Scientist: What surface does this nanobody cover on its target, an Rrf2 family protein from Desulfovibrio?

Target: MKLSAKTRYAARILFYMAKHVMNEPISSNLLAAKTGISSQFIEQILRQLRLAGITGSVRGAKGGHILLRKPEELTFGCIVKLMEGGIELAGCLENPRNCSRFGDCAVRKAWESLQGTLDGALESITMEDLLRDKELFSAL

Starting binder: QLQLVESGGGLVQAGGSLRLSCTASGSTLAMGWFRQGPGKEREFVAVIRSDDDITYYVDSVKGRFTISRDNAKNTLYLQMNSLKSEDTAVYYCAAMEEGDGEFDYWGKGTRVTVSS

Modelled complex:
Amino acid sequence: MKLSAKTRYAARILFYMAKHVMNEPISSNLLAAKTGISSQFIEQILRQLRLAGITGSVRGAKGGHILLRKPEELTFGCIVKLMEGGIELAGCLENPRNCSRFGDCAVRKAWESLQGTLDGALESITMEDLLRDKELFSAL
Amino acid sequence: QLQLVESGGGLVQAGGSLRLSCTASGSTLAMGWFRQGPGKEREFVAVIRSDDDITYYVDSVKGRFTISRDNAKNTLYLQMNSLKSEDTAVYYCAAMEEGDGEFDYWGKGTRVTVSS
Repeated sequence: MKLSAKTRYAARILFYMAKHVMNEPISSNLLAAKTGISSQFIEQILRQLRLAGITGSVRGAKGGHILLRKPEELTFGCIVKLMEGGIELAGCLENPRNCSRFGDCAVRKAWESLQGTLDGALESITMEDLLRDKELFSAL
Repeated sequence: QLQLVESGGGLVQAGGSLRLSCTASGSTLAMGWFRQGPGKEREFVAVIRSDDDITYYVDSVKGRFTISRDNAKNTLYLQMNSLKSEDTAVYYCAAMEEGDGEFDYWGKGTRVTVSS
């Protein structure tokens, strides 16, 4: 199971913007150059971030993108939810009618517990955490 | 619907100062000042985030202009110092409400003229 390229790139974009939160609005061209993401792909991701209220757009000459959320509010959970719709370990967790009754119901409780642990971990790691200890989270 | 009312424009000598204000009728995610000079497109001047007052400035006004807010009065300010003739423009207050991350609400503008 792998996160999409969009999700990984969104995290990279938000981390870069968090480092520069007190600077000028950042053009999509500058973001593409600094993050290594293609211009077409970066525009698509920035649109999603903007429509979710995570970033804002400043139009006109010398405009660009700004961060609208504090780095401590930007969790990996919110990024994954926005870009993937969340991560579901088992299909029956969101729709019980998908659950097979042959052994799956006993195991379903284990998947529910694991799902809760995953969700908790995703919500516990913020862009602020990355800013404070880059070497611990440099694999991004 | 969010309403923005600007004031404070006028005629000022080069090197002088002027303070613009803008009162918002409701809550915002961010507020800002934009300007449109003669024969030019509207351009970004300064933006402030409503929850923590983090600011953004265009390079040409850094060190000369200061954006600020009075949360109690829901009022945005732009202190303009060391004014230059190129600062002559109609200045617009704008606001971003919770939604699509765009400045969708605009004042009618206030004129600033800097004479040599």

Colleague: It covers strands carrying the target's Val58 and Ile66, neighbouring loops with Glu24, Arg59 and Leu68, and a helix bearing Arg50. Numbering is sequential along each chain, not by an antibody scheme. The structures and the effects of all swaps are computed, not measured.

Scientist: In the first round, would you expect Arg49 to Met with Tyr56 to Ser to help the binder engage?

Colleague: No, they should hinder engagement. Arg49 hydrogen-bonds to the backbone of target Leu67, and Tyr56 rests against target Val21, Glu24 and Ile66. The variant cannot be placed reliably, perhaps because methionine cannot donate that bond and serine lacks the ring's surface.

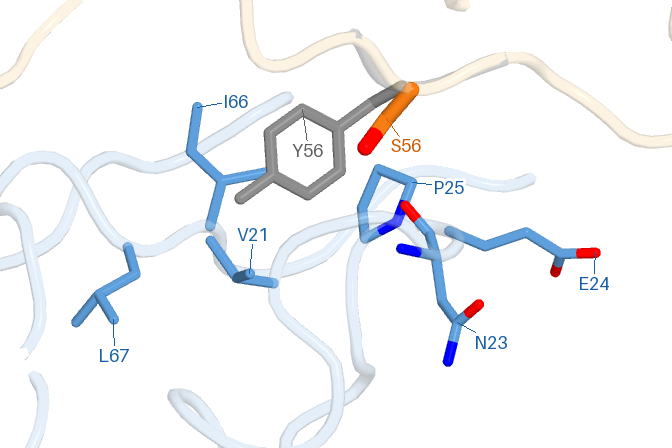
Tyr56 to Ser, overlaid on the earlier pose near target Val21, Glu24 and Ile66, with the old side chain gray, the new orange and target residues blue. Here and below, any dashes link polar atoms that lie close in one sampled model; a bond that most other predictions lack is treated as absent in the text.

Scientist: What is the expected outcome of Ala30 to Trp with Tyr56 to Thr?

Colleague: Probably diminished binding. Ala30 only grazes target Leu68, and no dependable pose emerges after the swaps. Tryptophan may crowd that spot, or threonine may be too small to replace the ring.

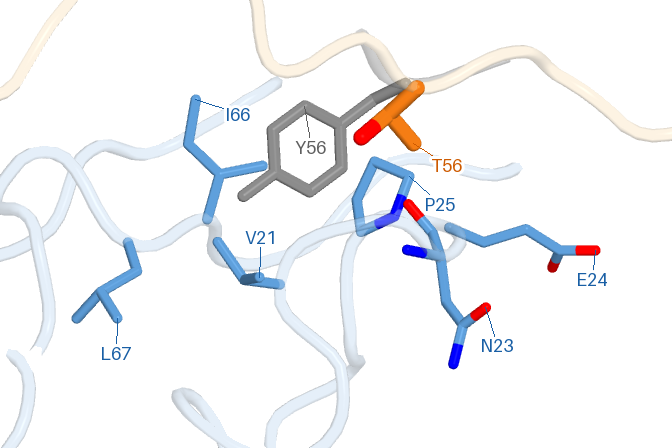
Tyr56 to Thr, overlaid on the earlier pose near target Val21, Glu24 and Ile66.

Scientist: Is binding preserved, improved or reduced following Asp100 to Tyr and Gly101 to Leu?

Colleague: Reduced, in the prediction. Originally, the backbones of Asp100 and Gly101 hydrogen-bond to target Arg50 and Ser57, respectively. The variant's placement is uncertain, but bulky side chains could keep this loop from lying so close.

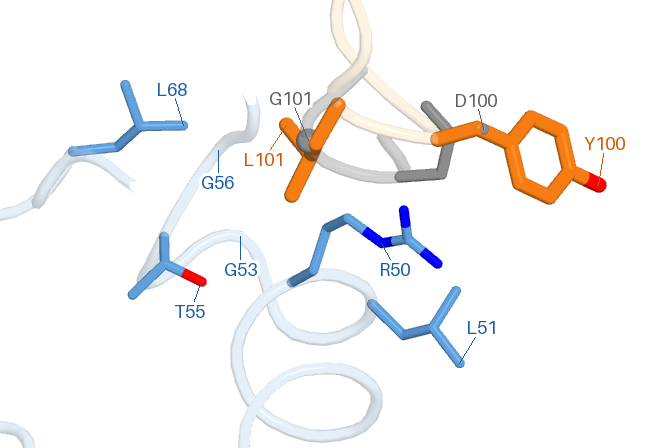
Asp100 to Tyr and Gly101 to Leu, near target Arg50, Leu51 and Gly56.

Scientist: How would you classify Thr28 to Ser with Asp104 to Ala?

Colleague: As predicted to enhance affinity, so both swaps enter the running best. Neither position holds a lasting target contact before or after, leaving the gain without a direct explanation. Elsewhere, binder Asp100 trades its backbone bond to target Arg50 for a salt bridge, binder Gly101 bonds to that arginine's backbone, and binder Arg49 settles against target Leu67.

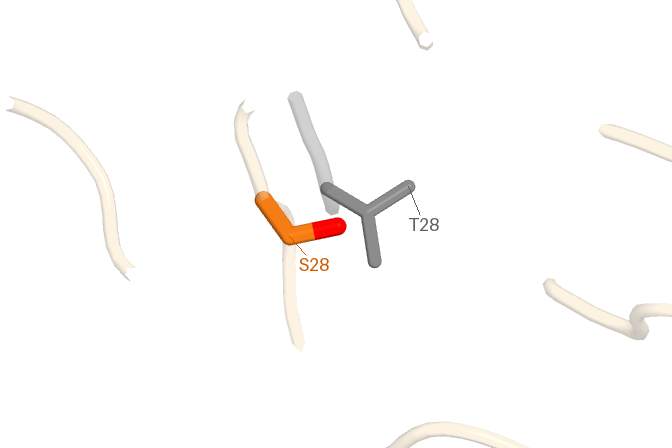
Thr28 to Ser, with no target residue near enough to draw.

Scientist: What do Leu29 to Gly and Tyr56 to Met do to the interaction?

Colleague: They are expected to loosen it. Glycine gives up Leu29's contact with target Leu68. The binder also shifts: Tyr56 lies against target Asn23, Glu24, Pro25 and Ile66, whereas Met56 meets target Leu68, Arg69 and Lys70. Either lost side chain may help set the original orientation.

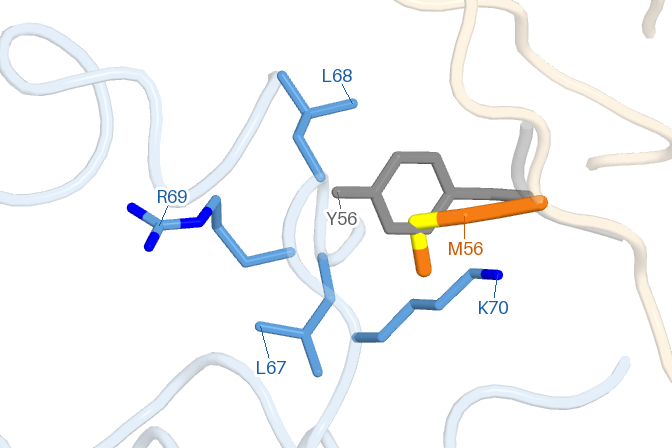
Tyr56 to Met near target Leu68, Arg69 and Lys70, with the old binder overlaid on the new pose.

Scientist: Is Tyr56 to Leu with Gly99 to Glu likely to strengthen binding?

Colleague: No, it is predicted to weaken it greatly. No convincing pose results. Leucine may fit the tyrosine's site poorly, and glutamate adds bulk and charge where Gly99 skims the target from Arg50 to Gly53.

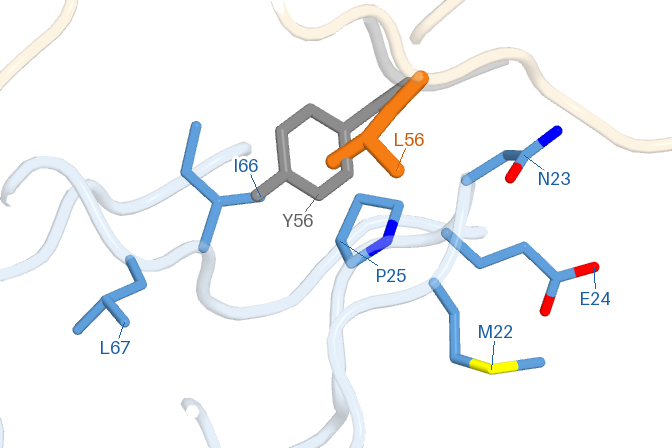
Tyr56 to Leu, overlaid on the earlier pose near target Asn23, Pro25 and Ile66.

Scientist: Would you expect Asp51 to Asn with Glu97 to Gly to help?

Colleague: Yes, they should, and both are carried forward. Asp51 sits near the target's similarly negative Glu73, while neutral Asn51 hydrogen-bonds to the backbone of target Leu68, so relief from repulsion may contribute. Position 97 makes no stable contact either way, but nearby binder Gly99 gains a backbone bond with target Gly53, and binder Asp100 meets target Leu51.

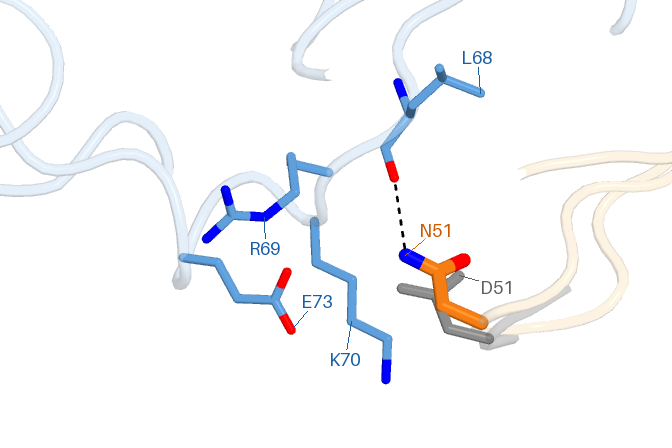
Asp51 to Asn, near target Leu68 and Glu73.

Scientist: What outcome is expected from Tyr56 to His with Glu102 to Arg?

Colleague: Much diminished binding, by prediction. His56 bonds to the backbones of target Val21 and Asn23 but loses the tyrosine's packing against target Glu24 and Pro25. Glu102 forms salt bridges with target Arg50 and Arg59, whereas Arg102 puts positive charge beside Arg50, which presumably repels it.

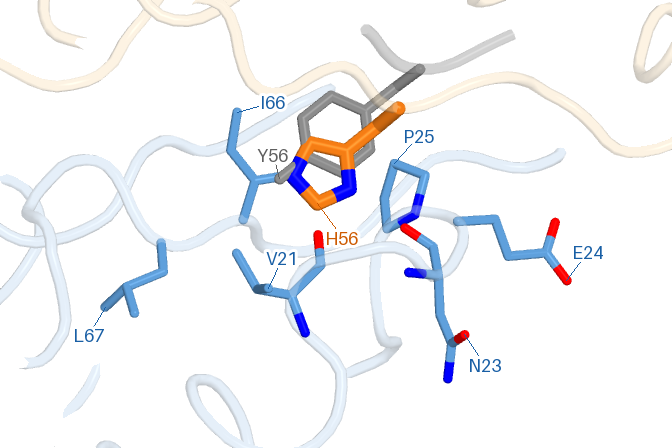
Tyr56 to His, near target Val21, Asn23 and Ile66.

Scientist: Is binding preserved, improved or reduced after Asn51 to Ser and Met96 to Ile?

Colleague: Improved, as modelled, making this the running best. Ser51 loses the bond to target Leu68, and Ile96 keeps methionine's contact with that leucine but not with target Gly56. Binder Ile54 gains packing against target Val21. These contacts do not readily explain the improvement.

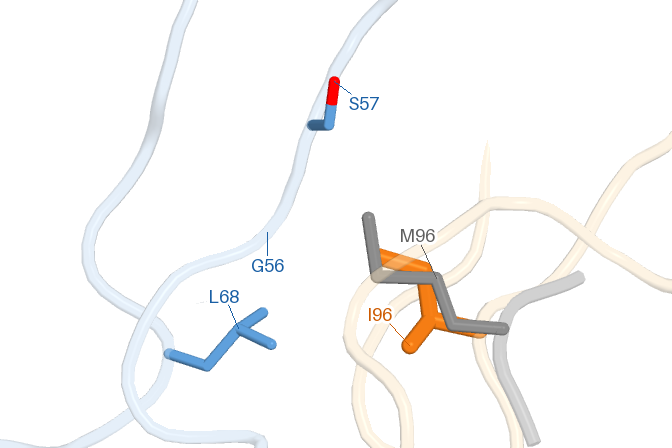
Met96 to Ile, near target Gly56, Ser57 and Leu68.

Scientist: Classify the round with Asp52 to Gln and Glu102 to Ile.

Colleague: Strongly affinity-reducing, in the prediction. Gln52 loses the aspartate's contact with target Lys70. Ile102 still leans on target Arg50 but cannot form salt bridges, suggesting that packing alone is insufficient there.

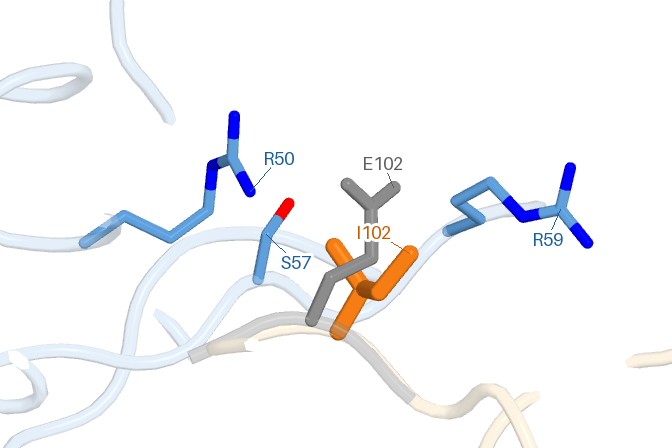
Glu102 to Ile, near target Arg50 and Arg59.

Scientist: Say what Arg49 to Ser and Tyr56 to Gln do to the interaction.

Colleague: They are predicted to loosen it sharply. Ser49 still touches target Leu68 but lacks arginine's bond to target Leu67, plausibly for want of reach. Gln56 bonds to the backbone of target Val21, yet gives up the ring's contacts with target Glu24 and Pro25.

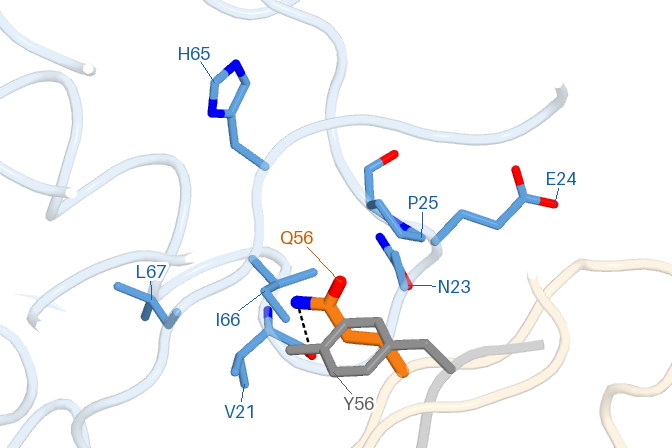
Tyr56 to Gln, near target Val21, Asn23 and Ile66.

Scientist: Is changing both Asp100 and Glu102 to Tyr likely to strengthen binding?

Colleague: No, expect far weaker binding. Tyr100 keeps contact with target Leu51, but Tyr102 finds no steady partner. The salt bridges to target Arg50 and Arg59 vanish, which suggests this positive patch needs acidic partners.

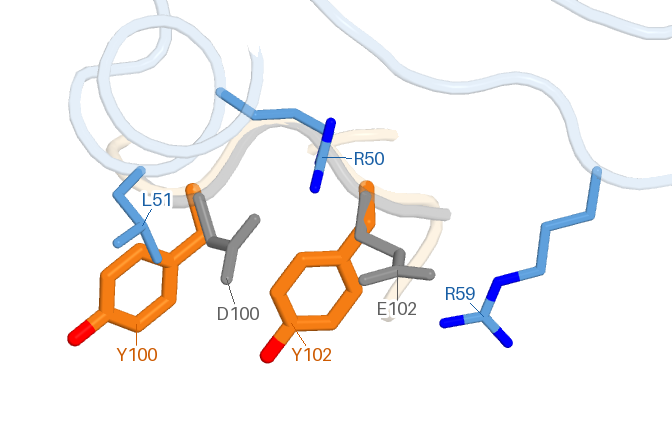
Asp100 to Tyr and Glu102 to Tyr, near target Arg50, Leu51 and Arg59.

Scientist: Would you expect Ser51 to Asp with Gly101 to Ala to help?

Colleague: No, they should hinder engagement severely. The variant has no trustworthy pose. Where Ser51 brushes target Leu68 and Lys70, aspartate may restore repulsion from target Glu73. Alanine's methyl could also disturb Gly101's backbone bonds with target Arg50 and Ser57.

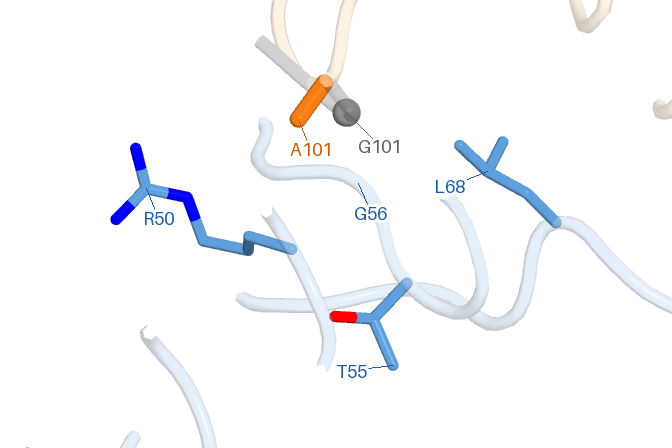
Gly101 to Ala, near target Arg50, Thr55 and Gly56.

Scientist: What is the expected outcome of Thr55 to Leu with Tyr56 to Arg?

Colleague: Predicted binding falls steeply. Leu55 loses threonine's faint contact with target Asn23, and Arg56 leaves the tyrosine's site to bond with the backbone of target Arg69. The binder moves, separating its Phe44 from target Val58, so the new bond seems poor compensation.

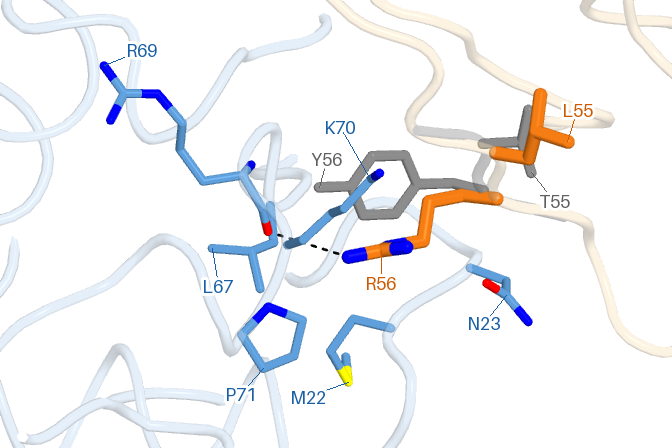
Thr55 to Leu and Tyr56 to Arg near target Asn23 and Arg69, with the old binder overlaid on the new pose.

Scientist: Is binding preserved, improved or reduced following Arg49 to Lys and Asp52 to Thr?

Colleague: Greatly reduced, as computed. Lys49 keeps the bond to target Leu67 and adds a salt bridge with target Glu24, though it leaves target Leu68. Thr52, like aspartate, touches target Lys70. The cost may lie elsewhere, since binder Tyr56 and Tyr57 lose contacts with target Asn23.

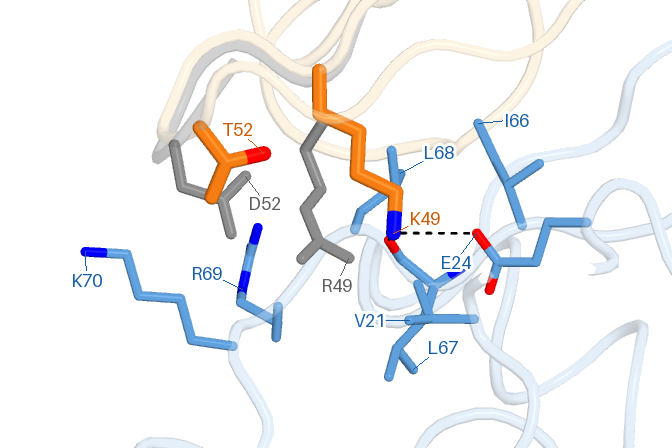
Arg49 to Lys and Asp52 to Thr, near target Glu24, Leu67 and Lys70.

Scientist: How would you classify Gly99 to Tyr with Phe103 to Tyr?

Colleague: As predicted to reduce affinity greatly. Gly99 shares a backbone bond with target Gly53, while Phe103 only brushes target Ser57 and Val58. The variant's position is unresolved, but a ring at 99 might obstruct that close approach.

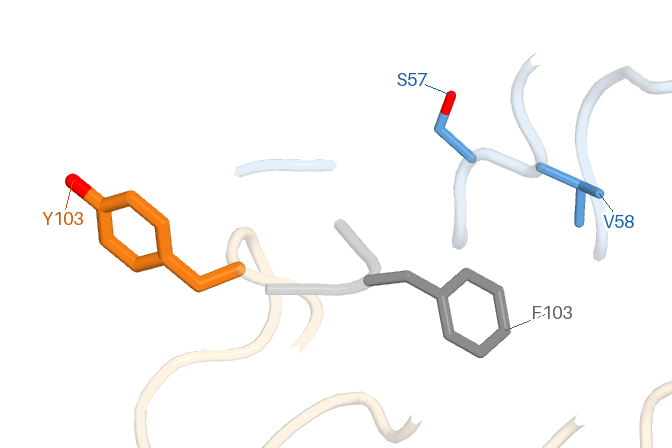
Phe103 to Tyr, overlaid on the earlier pose near target Ser57 and Val58.

Scientist: What do Gly99 to Val and Phe103 to Thr do to the interaction?

Colleague: They are expected to loosen it greatly. Again no reliable pose emerges. Branched valine may resist the backbone shape that lets Gly99 meet target Gly53, or losing phenylalanine may unsettle the loop.

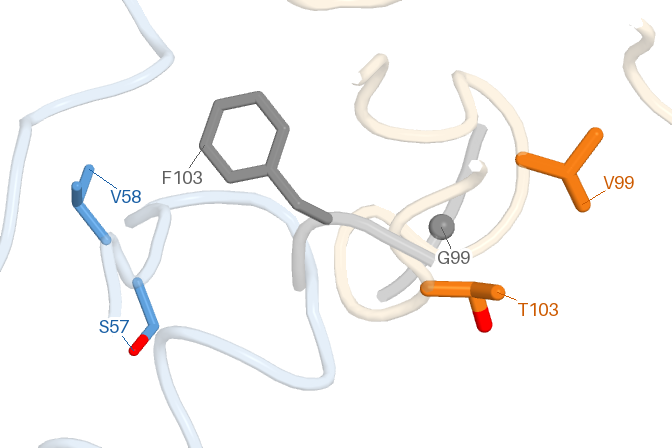
Gly99 to Val and Phe103 to Thr, overlaid on the earlier pose near target Ser57 and Val58.

Scientist: Which design is best overall?

Colleague: The one carrying Thr28 to Ser, Asp51 to Ser, Met96 to Ile, Glu97 to Gly and Asp104 to Ala. It is predicted to bind far better than the start, with moderate confidence in its interface.

Final binder: QLQLVESGGGLVQAGGSLRLSCTASGSSLAMGWFRQGPGKEREFVAVIRSSDDITYYVDSVKGRFTISRDNAKNTLYLQMNSLKSEDTAVYYCAAIGEGDGEFAYWGKGTRVTVSS

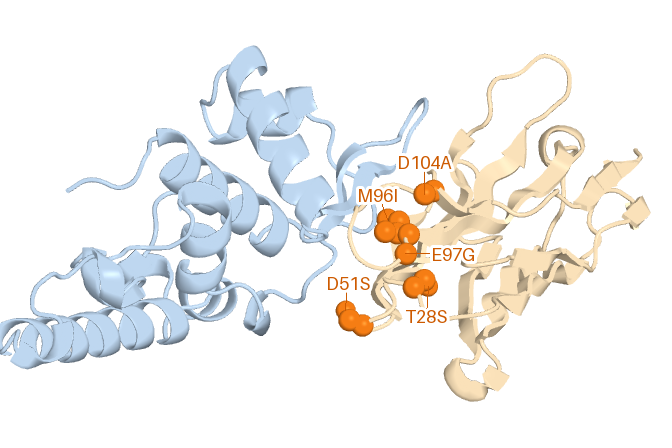
The final complex, target pale blue and binder pale orange, with side chains that differ from the start as orange spheres.

Scientist: What does this target want from a binder?

Colleague: The swaps come in pairs, so individual roles are inferences. The predictions favor acidic binder residues at 100 and 102 facing the target's Arg50 and Arg59 patch, with glycines at 99 and 101 letting the backbones meet. They favor the binder's Tyr56 ring against target Pro25 and Ile66, its Arg49 reaching the backbone of target Leu67, and its hydrophobic Leu29 and Ile96 on target Leu68. Binder position 51 seems best small and neutral.

They argue against an acid at 51, bulk at 99 or 101, neutral or positive side chains at 102, and replacing Tyr56 or Arg49, even when the substitute offers a new hydrogen bond or salt bridge.